Nanobody substitutions against muconolactone Delta-isomerase

The target is bacterial muconolactone Delta-isomerase: MSALHEFLVNIEIHWPRDLGDETIRRLSVDERAMAAELGAAGRLVRMWRVPGRRENWGLWRARDATELHETLSTLPVWPYMRVTVHPLAEHPVDPERQSERAGNRESRA

The starting binder is a nanobody, numbered sequentially along its chain: EVQLVESGGGVVQPGGSLRLSCVASRIDISTFNMAWYRQTPGNQRDWLATIAPKGTTFYADSVKGRFTVSRDNAKNTVYLQMNSLRPEDTALYYCRDYGYSYWGQGTLVTVSS

Backbone model:
């Protein structure tokens, strides 16, 4: 299995004033579908809403920063996103990594 | 109106291969993510693969290593190369555009002897 690194990503959505409501709804539907696909592909691990704001935090996995950027730039709402990325390193006492090693993650081929 | 037309489905034995095509009209797919889904009776559509305008691809675990999505923007076409087919791959296969959220009518793939 190739190594994936984790990134904590903050995304704010800023719609232009002249973008129509139907376009926003359509983009939002496609964005949700794309996010579900990235989740199924093991690339978007978790997301959290920031209450009261058009803003989320997500835990993302990618081979490197270049792949992460390419992935984020494919999102339907990319032109309207403000993105902050925090690369994360493995922590030796992370309880979730022990659970992942014991769990059902795919191993190296 | 936007149309997506899938083709290339058929009957194939286990271990065989098929190549599906999705030809788009009335939309230039070169700027949109495109995806393949499949559906078996009584179930939701399952996502299989997505290809971005620049060629980045994502796959569901169930097909990774066996299926390859590609695009030919000059032909306004997306392909799904399916290798090492299994009976559980039997389904109606759809393509989807993320520009207008249209679906094709589907092409049937049957994997059996």
């Amino acid at each position: 299995m190739s190594a994936l690194h984790e990134f904590l990503v903050n995304i704010e959505i800023h719609w232009p004033r002249d973008l129509g409501d139907e376009t926003i709804r359509r983009l939002s539907v496609d964005e949700r579908a794309m996010a579900a696909e990235l989740g199924a592909a093991g690339r978007l691990v978790r997301m959290w809403r920031v209450p009261g704001r058009r803003e989320n935090w997500g835990l993302w996995r990618a081979r490197d920063a270049t792949e992460l950027h390419e992935t984020l730039s494919t999102l339907p709402v990319w032109p309207y996103m403000r993105v902050t990325v925090h690369p994360l390193a493995e922590h030796p006492v992370d309880p979730e990594r022990q659970s992942e090693r014991a769990g059902n993650r795919e191993s190296r081929a | 109106e936007v149309q997506l037309v899938e083709s290339g489905g058929g009957v194939v034995q286990p271990g065989g291969s098929l190549r599906l095509s999705c030809v788009a009209s009335r939309i230039d797919i070169s700027t949109f993510n495109m995806a393949w889904y499949r559906q078996t009776p009584g179930n939701q559509r399952d996502w299989l693969a997505t290809i971005a305008p620049k060629g980045t691809t994502f796959y569901a675990d169930s097909v990774k290593g066996r299926f390859t999505v590609s695009r030919d923007n000059a032909k306004n076409t997306v392909y799904l190369q399916m290798n090492s087919l299994r009976p559980e791959d039997t389904a109606l296969y759809y393509c989807r555009d993320y520009g207008y959220s249209y679906w094709g009518q589907g092409t049937l793939v049957t994997v059996s002897s």

All structures and binding outcomes here are computed predictions, not laboratory measurements.

Q: In trial 1, would a p.Phe58Leu variant beat the parent (the best binder so far, here the starting design) at binding the target?

A: Probably not; it is predicted to fall short. Binder Phe58, in CDR2, rests against target Leu38 and Thr71, whereas the leucine variant has no reliably modelled placement. Leucine is also hydrophobic, but it may be too small to cover this patch as a flat aromatic ring does. Phe58 stays.

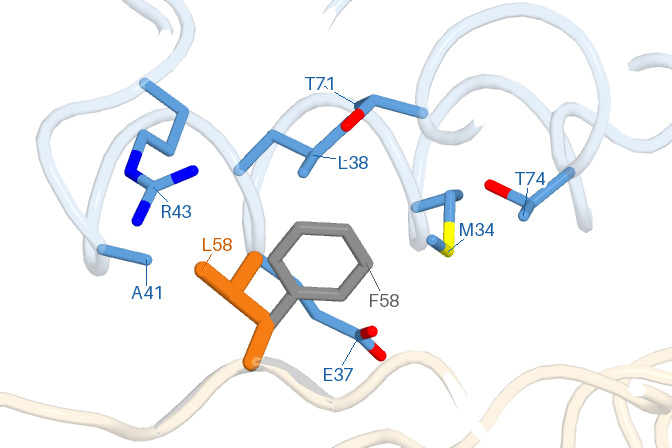
The p.Phe58Leu variant is laid onto the parent's pose near target Leu38 and Thr71, with the old side chain gray, the new one orange and target residues blue. Here and below, any dashes link polar atoms that lie close in one sampled model; the text counts only contacts that most of the models share.

Q: After p.Arg96Met in trial 2, how well is the binder expected to bind?

A: Probably far less well than before. Binder Arg96, in CDR3, forms a salt bridge with Asp30 on a target helix. Methionine is long and flexible but uncharged, and with it the complex cannot be modelled with confidence. The likely cost is leaving the aspartate without its positive partner, and the substitution is dropped.

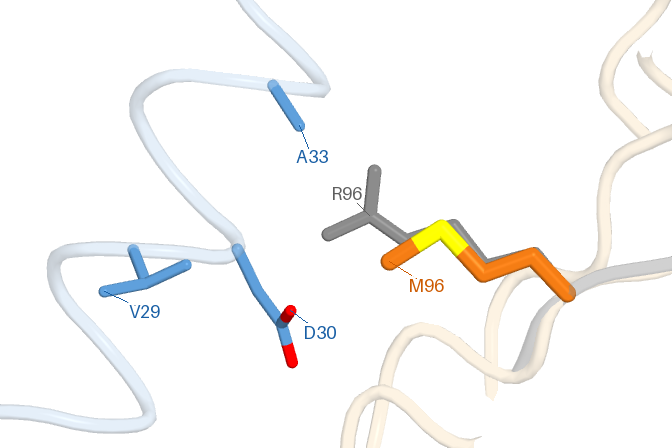
The p.Arg96Met variant is laid onto the parent's pose beside target Asp30 and Ala33.

Q: Is the p.Ser101Ile variant of trial 3 predicted to bind the target more strongly?

A: No, it appears to bind much more weakly. Binder Ser101, also in CDR3, hydrogen-bonds to the same target Asp30. Isoleucine replaces a small hydroxyl-bearing side chain with a branched hydrocarbon, and no dependable binding mode emerges. Losing a hydrogen-bond donor beside the carboxylate is a plausible cause. The parent is unchanged.

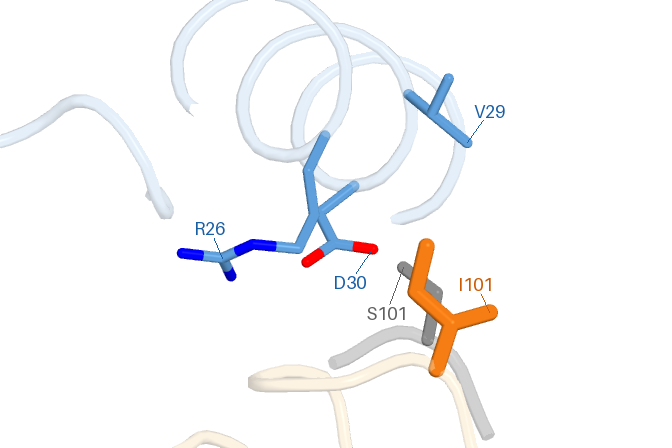
The p.Ser101Ile substitution is shown with target Arg26, Val29 and Asp30.

Q: Does p.Lys54Arg, in trial 4, improve the modelled fit with the target?

A: Yes, predicted binding improves. Binder Lys54, in CDR2, has no consistent contact with the target, while arginine just grazes target Glu70. Its longer reach and broad, positively charged tip may suit this acidic neighbor, though so light a contact explains the gain only in part. The variant becomes the parent.

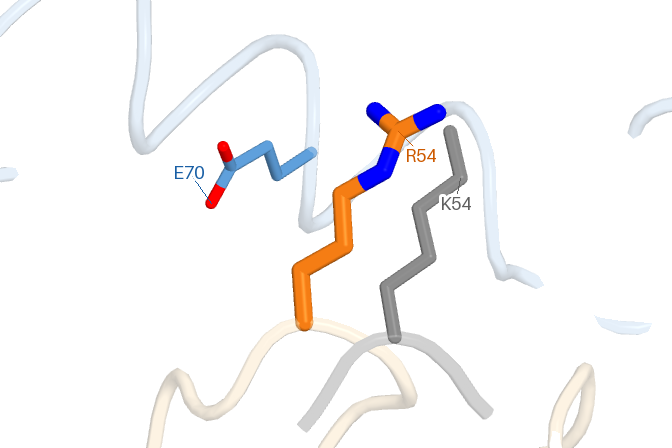
The p.Lys54Arg substitution is shown with target Glu70.

Q: If the parent acquires p.Pro53Leu in trial 5, which way would predicted binding move?

A: Sharply downward, most likely. Binder Pro53, in CDR2, lies against target Thr74, and with leucine the binder's position becomes uncertain. Proline offers a compact surface and restricts the backbone, so replacing it may disturb both the contact and the loop's shape. Pro53 is kept.

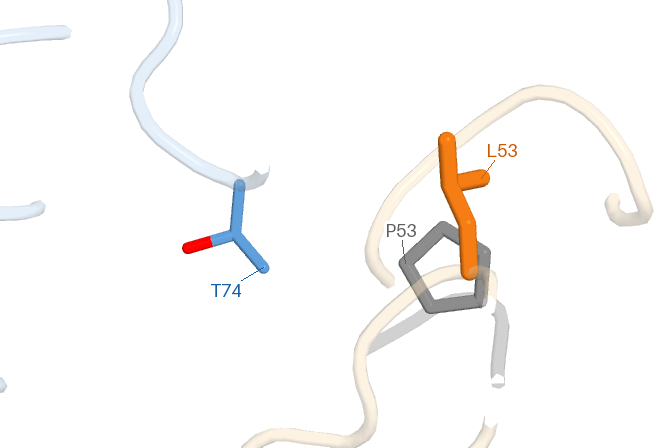
The p.Pro53Leu substitution is shown with target Thr74.

Q: In trial 6, does p.Tyr98Phe bring about stronger predicted binding than the parent's?

A: No, modelled binding weakens greatly. Binder Tyr98, in CDR3, lies along target Asp30, Ala33, Met34 and Glu37 and hydrogen-bonds to Glu37. Phenylalanine keeps the ring, yet yields no trustworthy model of the complex. Since only the hydroxyl is removed, that group appears to be an essential part of tyrosine's fit. The parent stands.

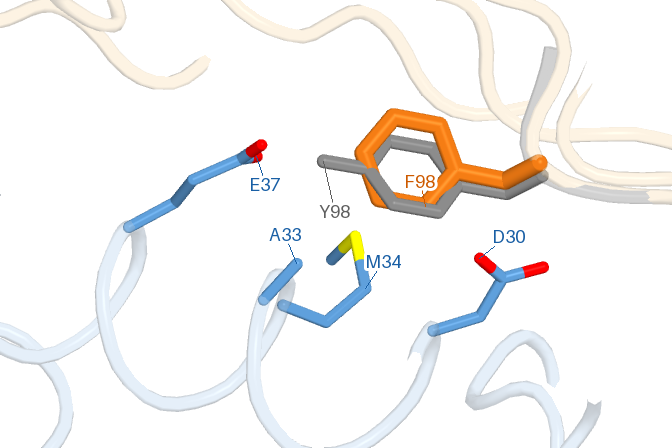
The p.Tyr98Phe variant is laid onto the parent's pose against target Asp30, Ala33, Met34 and Glu37.

Q: Supposing the p.Pro53Glu variant of trial 7 were built, would it bind better than the parent?

A: Probably not; it is predicted to fall far short. Proline's contact with target Thr74 again gives way to an unresolved binding mode. Glutamate adds negative charge to a loop facing acidic target residues, but uncharged leucine also does badly, so the loss of proline itself is the simpler inference. The substitution is discarded.

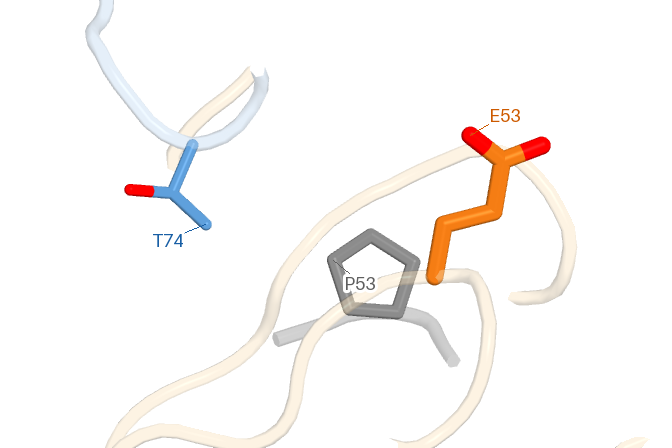
The p.Pro53Glu substitution is shown with target Thr74.

Q: How well is the binder expected to bind after p.Ser101Gly in trial 8?

A: Probably much less well. In the current parent, Ser101 touches target Arg26 as well as hydrogen-bonding to Asp30. Glycine removes the side chain, and the binder finds no convincing placement. Glycine cannot crowd anything, so this suggests that serine actively contributes, probably through its hydroxyl. Ser101 remains.

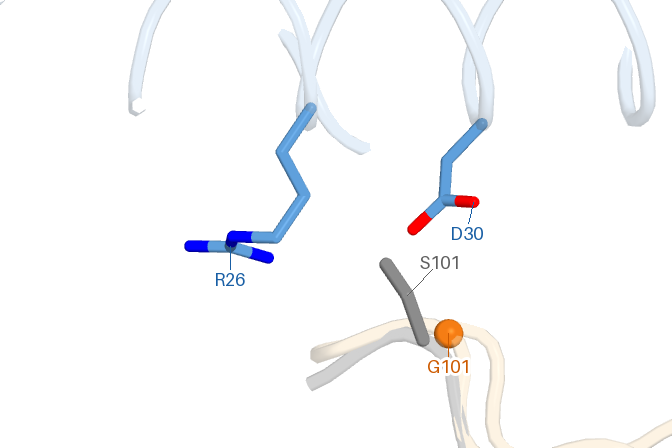
The p.Ser101Gly variant is laid onto the parent's pose near target Arg26 and Asp30.

Q: Is stronger binding predicted for p.Ser101Trp, in trial 9?

A: No, it appears far weaker. With tryptophan in place of the serine that meets target Arg26 and Asp30, the modelled complex is unreliable. The indole can donate a hydrogen bond, but probably not from where the serine hydroxyl sits. Together with isoleucine and glycine, it points to a site that needs something both small and polar. The parent is retained.

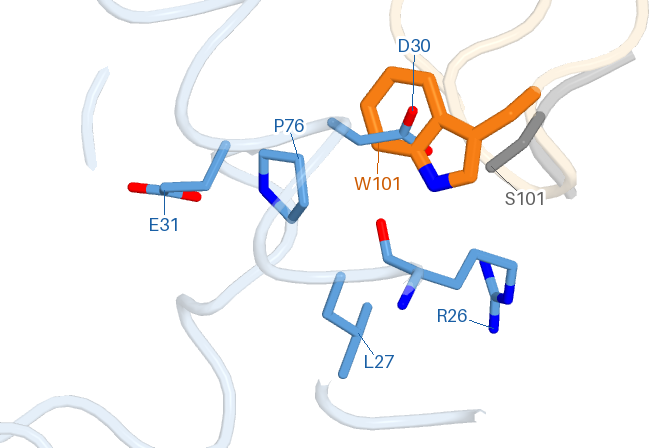
The p.Ser101Trp variant is laid onto the parent's pose among target Arg26, Leu27, Asp30, Glu31 and Pro76.

Q: In trial 10, does p.Arg96Phe make the modelled interface more complementary?

A: No, predicted binding worsens markedly. Phenylalanine cannot reproduce the salt bridge from binder Arg96 to target Asp30, and the prediction settles on no clear arrangement. An aromatic ring fares poorly just as a flexible neutral chain does, which strengthens the case that charge matters here. It is not carried forward.

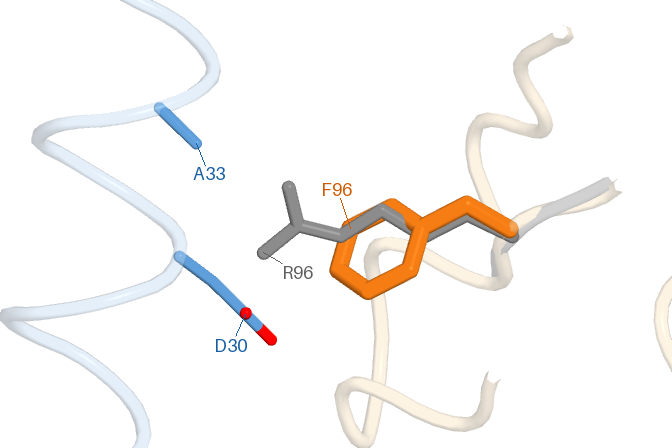
The p.Arg96Phe variant is laid onto the parent's pose beside target Asp30 and Ala33.

Q: Should the parent take on p.Arg96Lys in trial 11, in which direction would predicted binding go?

A: Upward, most likely. Binder Lys96 forms a salt bridge with target Asp30, as arginine does, preserving the charge that methionine and phenylalanine lack. The contacts do not show why lysine does better; its slimmer tip may simply fit more easily. The parent now carries p.Lys54Arg/p.Arg96Lys.

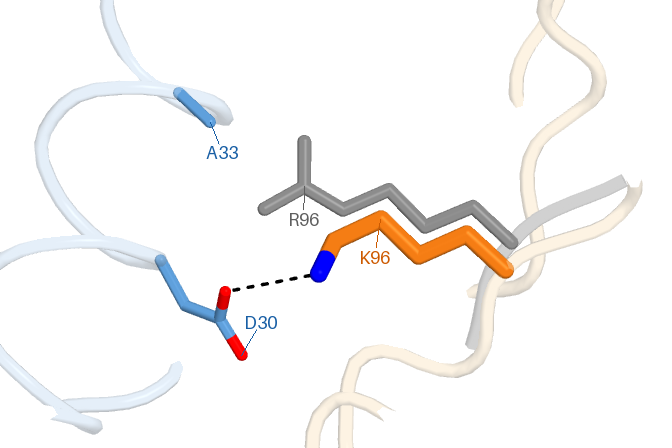
The p.Arg96Lys substitution is shown with target Asp30 and Ala33.

Q: Does p.Thr56Lys, in trial 12, lead to stronger modelled binding than the parent's?

A: No, predicted binding weakens greatly. Binder Thr56, in CDR2, sits against target Glu67 and hydrogen-bonds to Glu70. Lysine makes a salt bridge with Glu67 and still touches Glu70, but gives up the hydrogen bond and brings its positive charge close to target Arg43.

Other contacts shift too. Binder Ala52 gains contact with target Thr74, and binder Phe58 with target Met34. Meanwhile, binder Asn33 in CDR1 loses its packing on Met34 and a hydrogen bond to Thr74, and binder Pro53 leaves Thr74. Repulsion and rearrangement seem to outweigh the new salt bridge, so Thr56 stays.

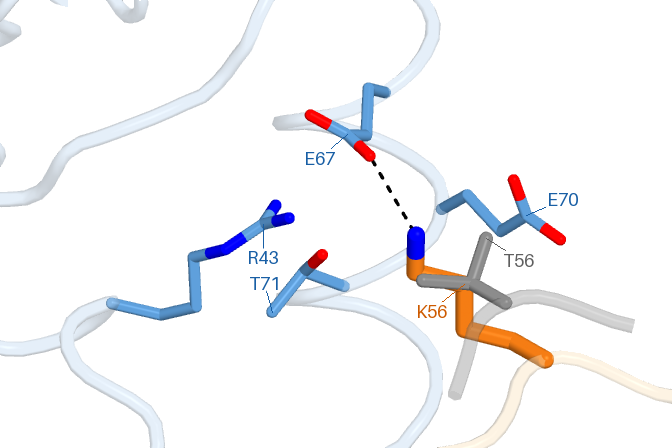
The p.Thr56Lys substitution is shown among target Arg43, Glu67, Glu70 and Thr71.

Q: If the p.Tyr59Met variant of trial 13 were made, would it outdo the parent in binding?

A: Probably not; they are predicted to be about even. Binder Tyr59, in CDR2, only brushes target Ala41, and methionine does likewise. The position seems too peripheral for the exchange of a ring for a flexible chain to matter. The parent keeps Tyr59.

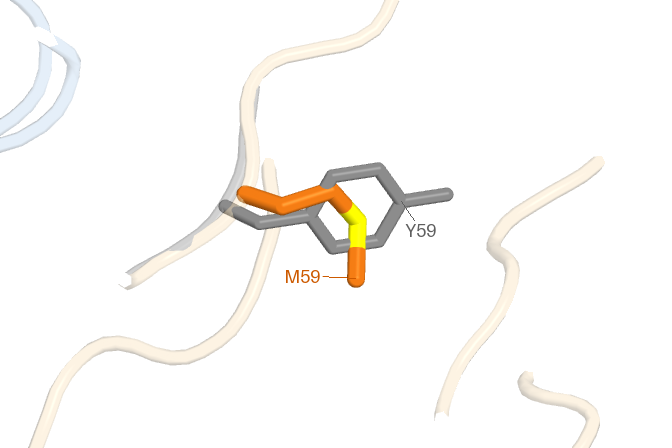
The p.Tyr59Met substitution is shown with no target residue close enough to be drawn.

Q: With p.Gly99Asn in trial 14, how well is the binder predicted to bind?

A: Probably far less well than before. Binder Gly99, in CDR3, hydrogen-bonds through its backbone to target Arg26, and asparagine preserves that bond. However, the binder's framework residue Trp47 loses contact with target Ala40, and its Tyr98 with target Ala33. Glycine may permit a loop shape that a side chain disturbs, changing how the binder sits. Gly99 is retained.

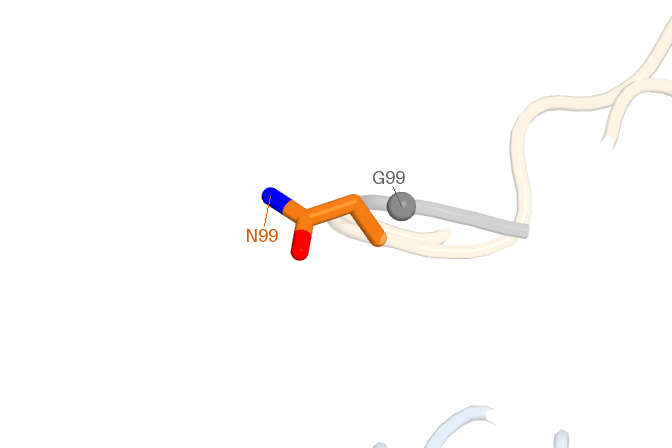
The p.Gly99Asn substitution is shown without target residues, as none lies near enough to be drawn.

Q: Is the p.Tyr98Trp variant in trial 15 predicted to hold the target more tightly?

A: No, it appears to bind much more weakly. Like tyrosine, tryptophan lies on target Asp30, Ala33, Met34 and Glu37 and hydrogen-bonds to Glu37, and binder Trp47 even gains contact with target Ala41. But binder Lys96 loses its salt bridge with Asp30, and binder Ser101 its contact with target Arg26. The larger ring probably keeps its own contacts at its neighbors' expense. The parent stays as it is.

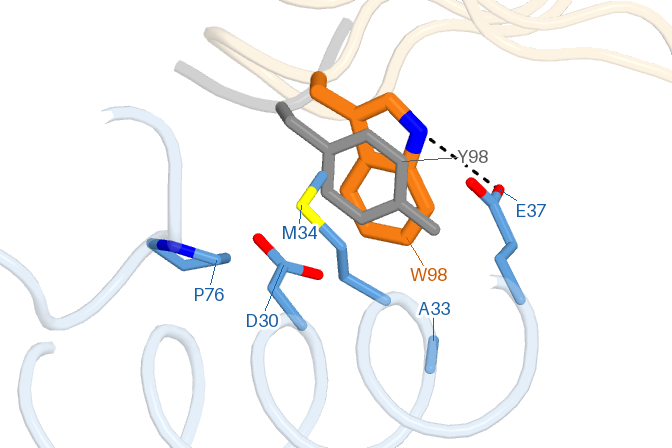
The p.Tyr98Trp substitution is shown with target Asp30, Ala33, Met34, Glu37 and Pro76.

Q: Does p.Ala52Thr, in trial 16, improve predicted complementarity with the target?

A: No, modelled binding is essentially unchanged. Binder Ala52, in CDR2, rests on target Glu70. Threonine keeps that contact and adds a hydrogen bond to the glutamate, while binder Asn33 loses contact with target Met34. The gain and loss may cancel, and the substitution is not adopted.

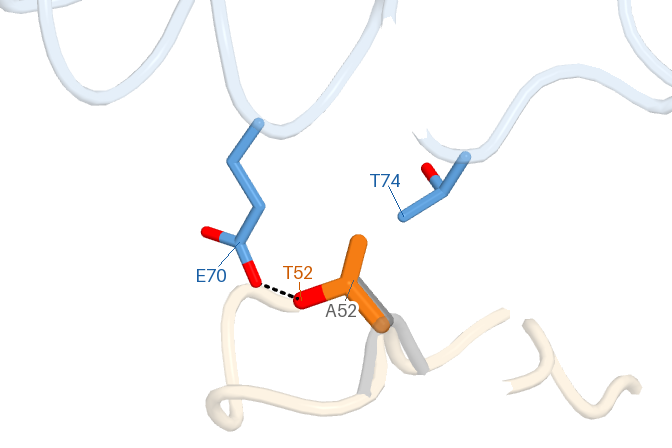
The p.Ala52Thr substitution is shown with target Glu70 and Thr74.

Q: Were the parent to acquire p.Thr50Ser in trial 17, which way would predicted binding shift?

A: Downward, most likely. Binder Thr50, in CDR2, hydrogen-bonds to target Glu37, and so does serine, so the contacts leave the decline unexplained. Threonine's extra methyl group may help hold the hydroxyl in position or support nearby side chains. Thr50 is kept.

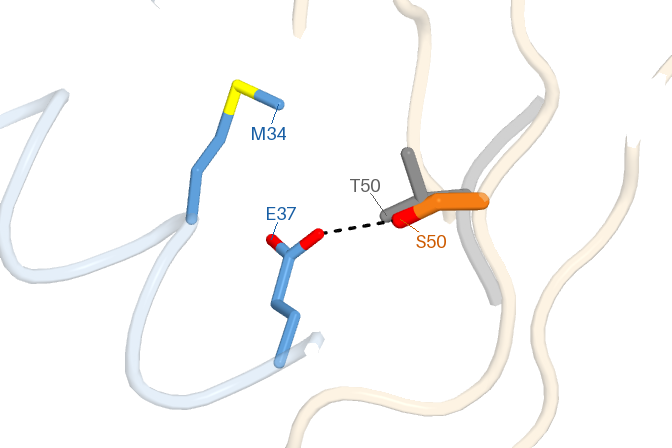
The p.Thr50Ser substitution is shown with target Met34 and Glu37.

Q: In trial 18, does p.Tyr98His give stronger predicted binding than the parent has?

A: No, binding is expected to weaken greatly. Histidine keeps the hydrogen bond to target Glu37 and the packing on Asp30, Ala33 and Glu37, but no longer reaches Met34. Binder Asn33 also loses its hydrogen bond to the backbone of target Thr74, binder Thr56 its bond to target Glu70, and binder Ser101 its contact with target Arg26. Taken with phenylalanine and tryptophan, this suggests that the site needs tyrosine's particular combination of ring size and donor position. Tyr98 stays.

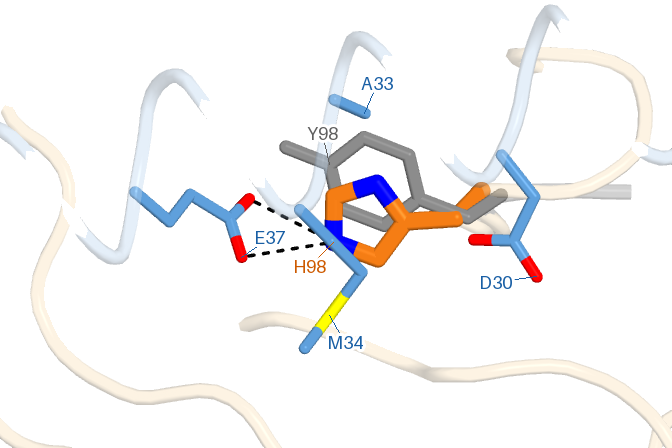
The p.Tyr98His substitution is shown with target Asp30, Ala33, Met34 and Glu37, with the parent laid onto the variant's pose.

The best design overall is p.Lys54Arg/p.Arg96Lys, which has a confidently modelled interface and is predicted to bind far better than the starting nanobody: EVQLVESGGGVVQPGGSLRLSCVASRIDISTFNMAWYRQTPGNQRDWLATIAPRGTTFYADSVKGRFTVSRDNAKNTVYLQMNSLRPEDTALYYCKDYGYSYWGQGTLVTVSS

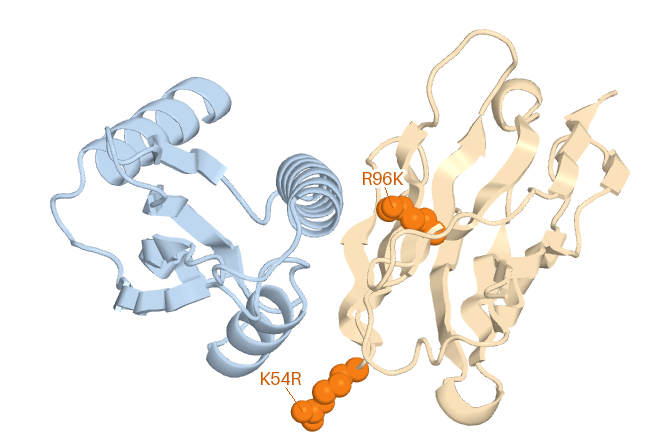
The final complex is shown with the target pale blue, the binder pale orange and the side chains that differ from the start as orange spheres.

Along the target's helical face from Arg26 to Ala41, the predictions favor a binder that satisfies Asp30 and Glu37. Asp30 wants a positive charge at binder position 96, preferably lysine, and a small hydroxyl at Ser101, with Gly99 nearby offering its backbone to target Arg26. Glu37 takes hydrogen bonds from binder Tyr98 and Thr50, both preferred over the replacements tried, and from framework Tyr37 and Trp47, which are untested.

Across the rest of the site, the predictions favor aromatic Phe58, which in the final model lies against target Leu38, Ala41 and Arg43. They also favor compact Pro53 on target Thr74, and Arg54 and neutral Thr56 at target Glu70, where Arg54 now packs and makes a backbone hydrogen bond. Binder Asn33, also untested, links target Met34 and Thr74. Positions 52 and 59 each tolerate the one change tried, without benefit.

The predictions argue against removing the charge at binder position 96, replacing Pro53, Tyr98 or Ser101, adding a side chain at 99, or placing a positive charge near target Arg43. They favor keeping the whole network of contacts intact over gaining one new bond at its expense.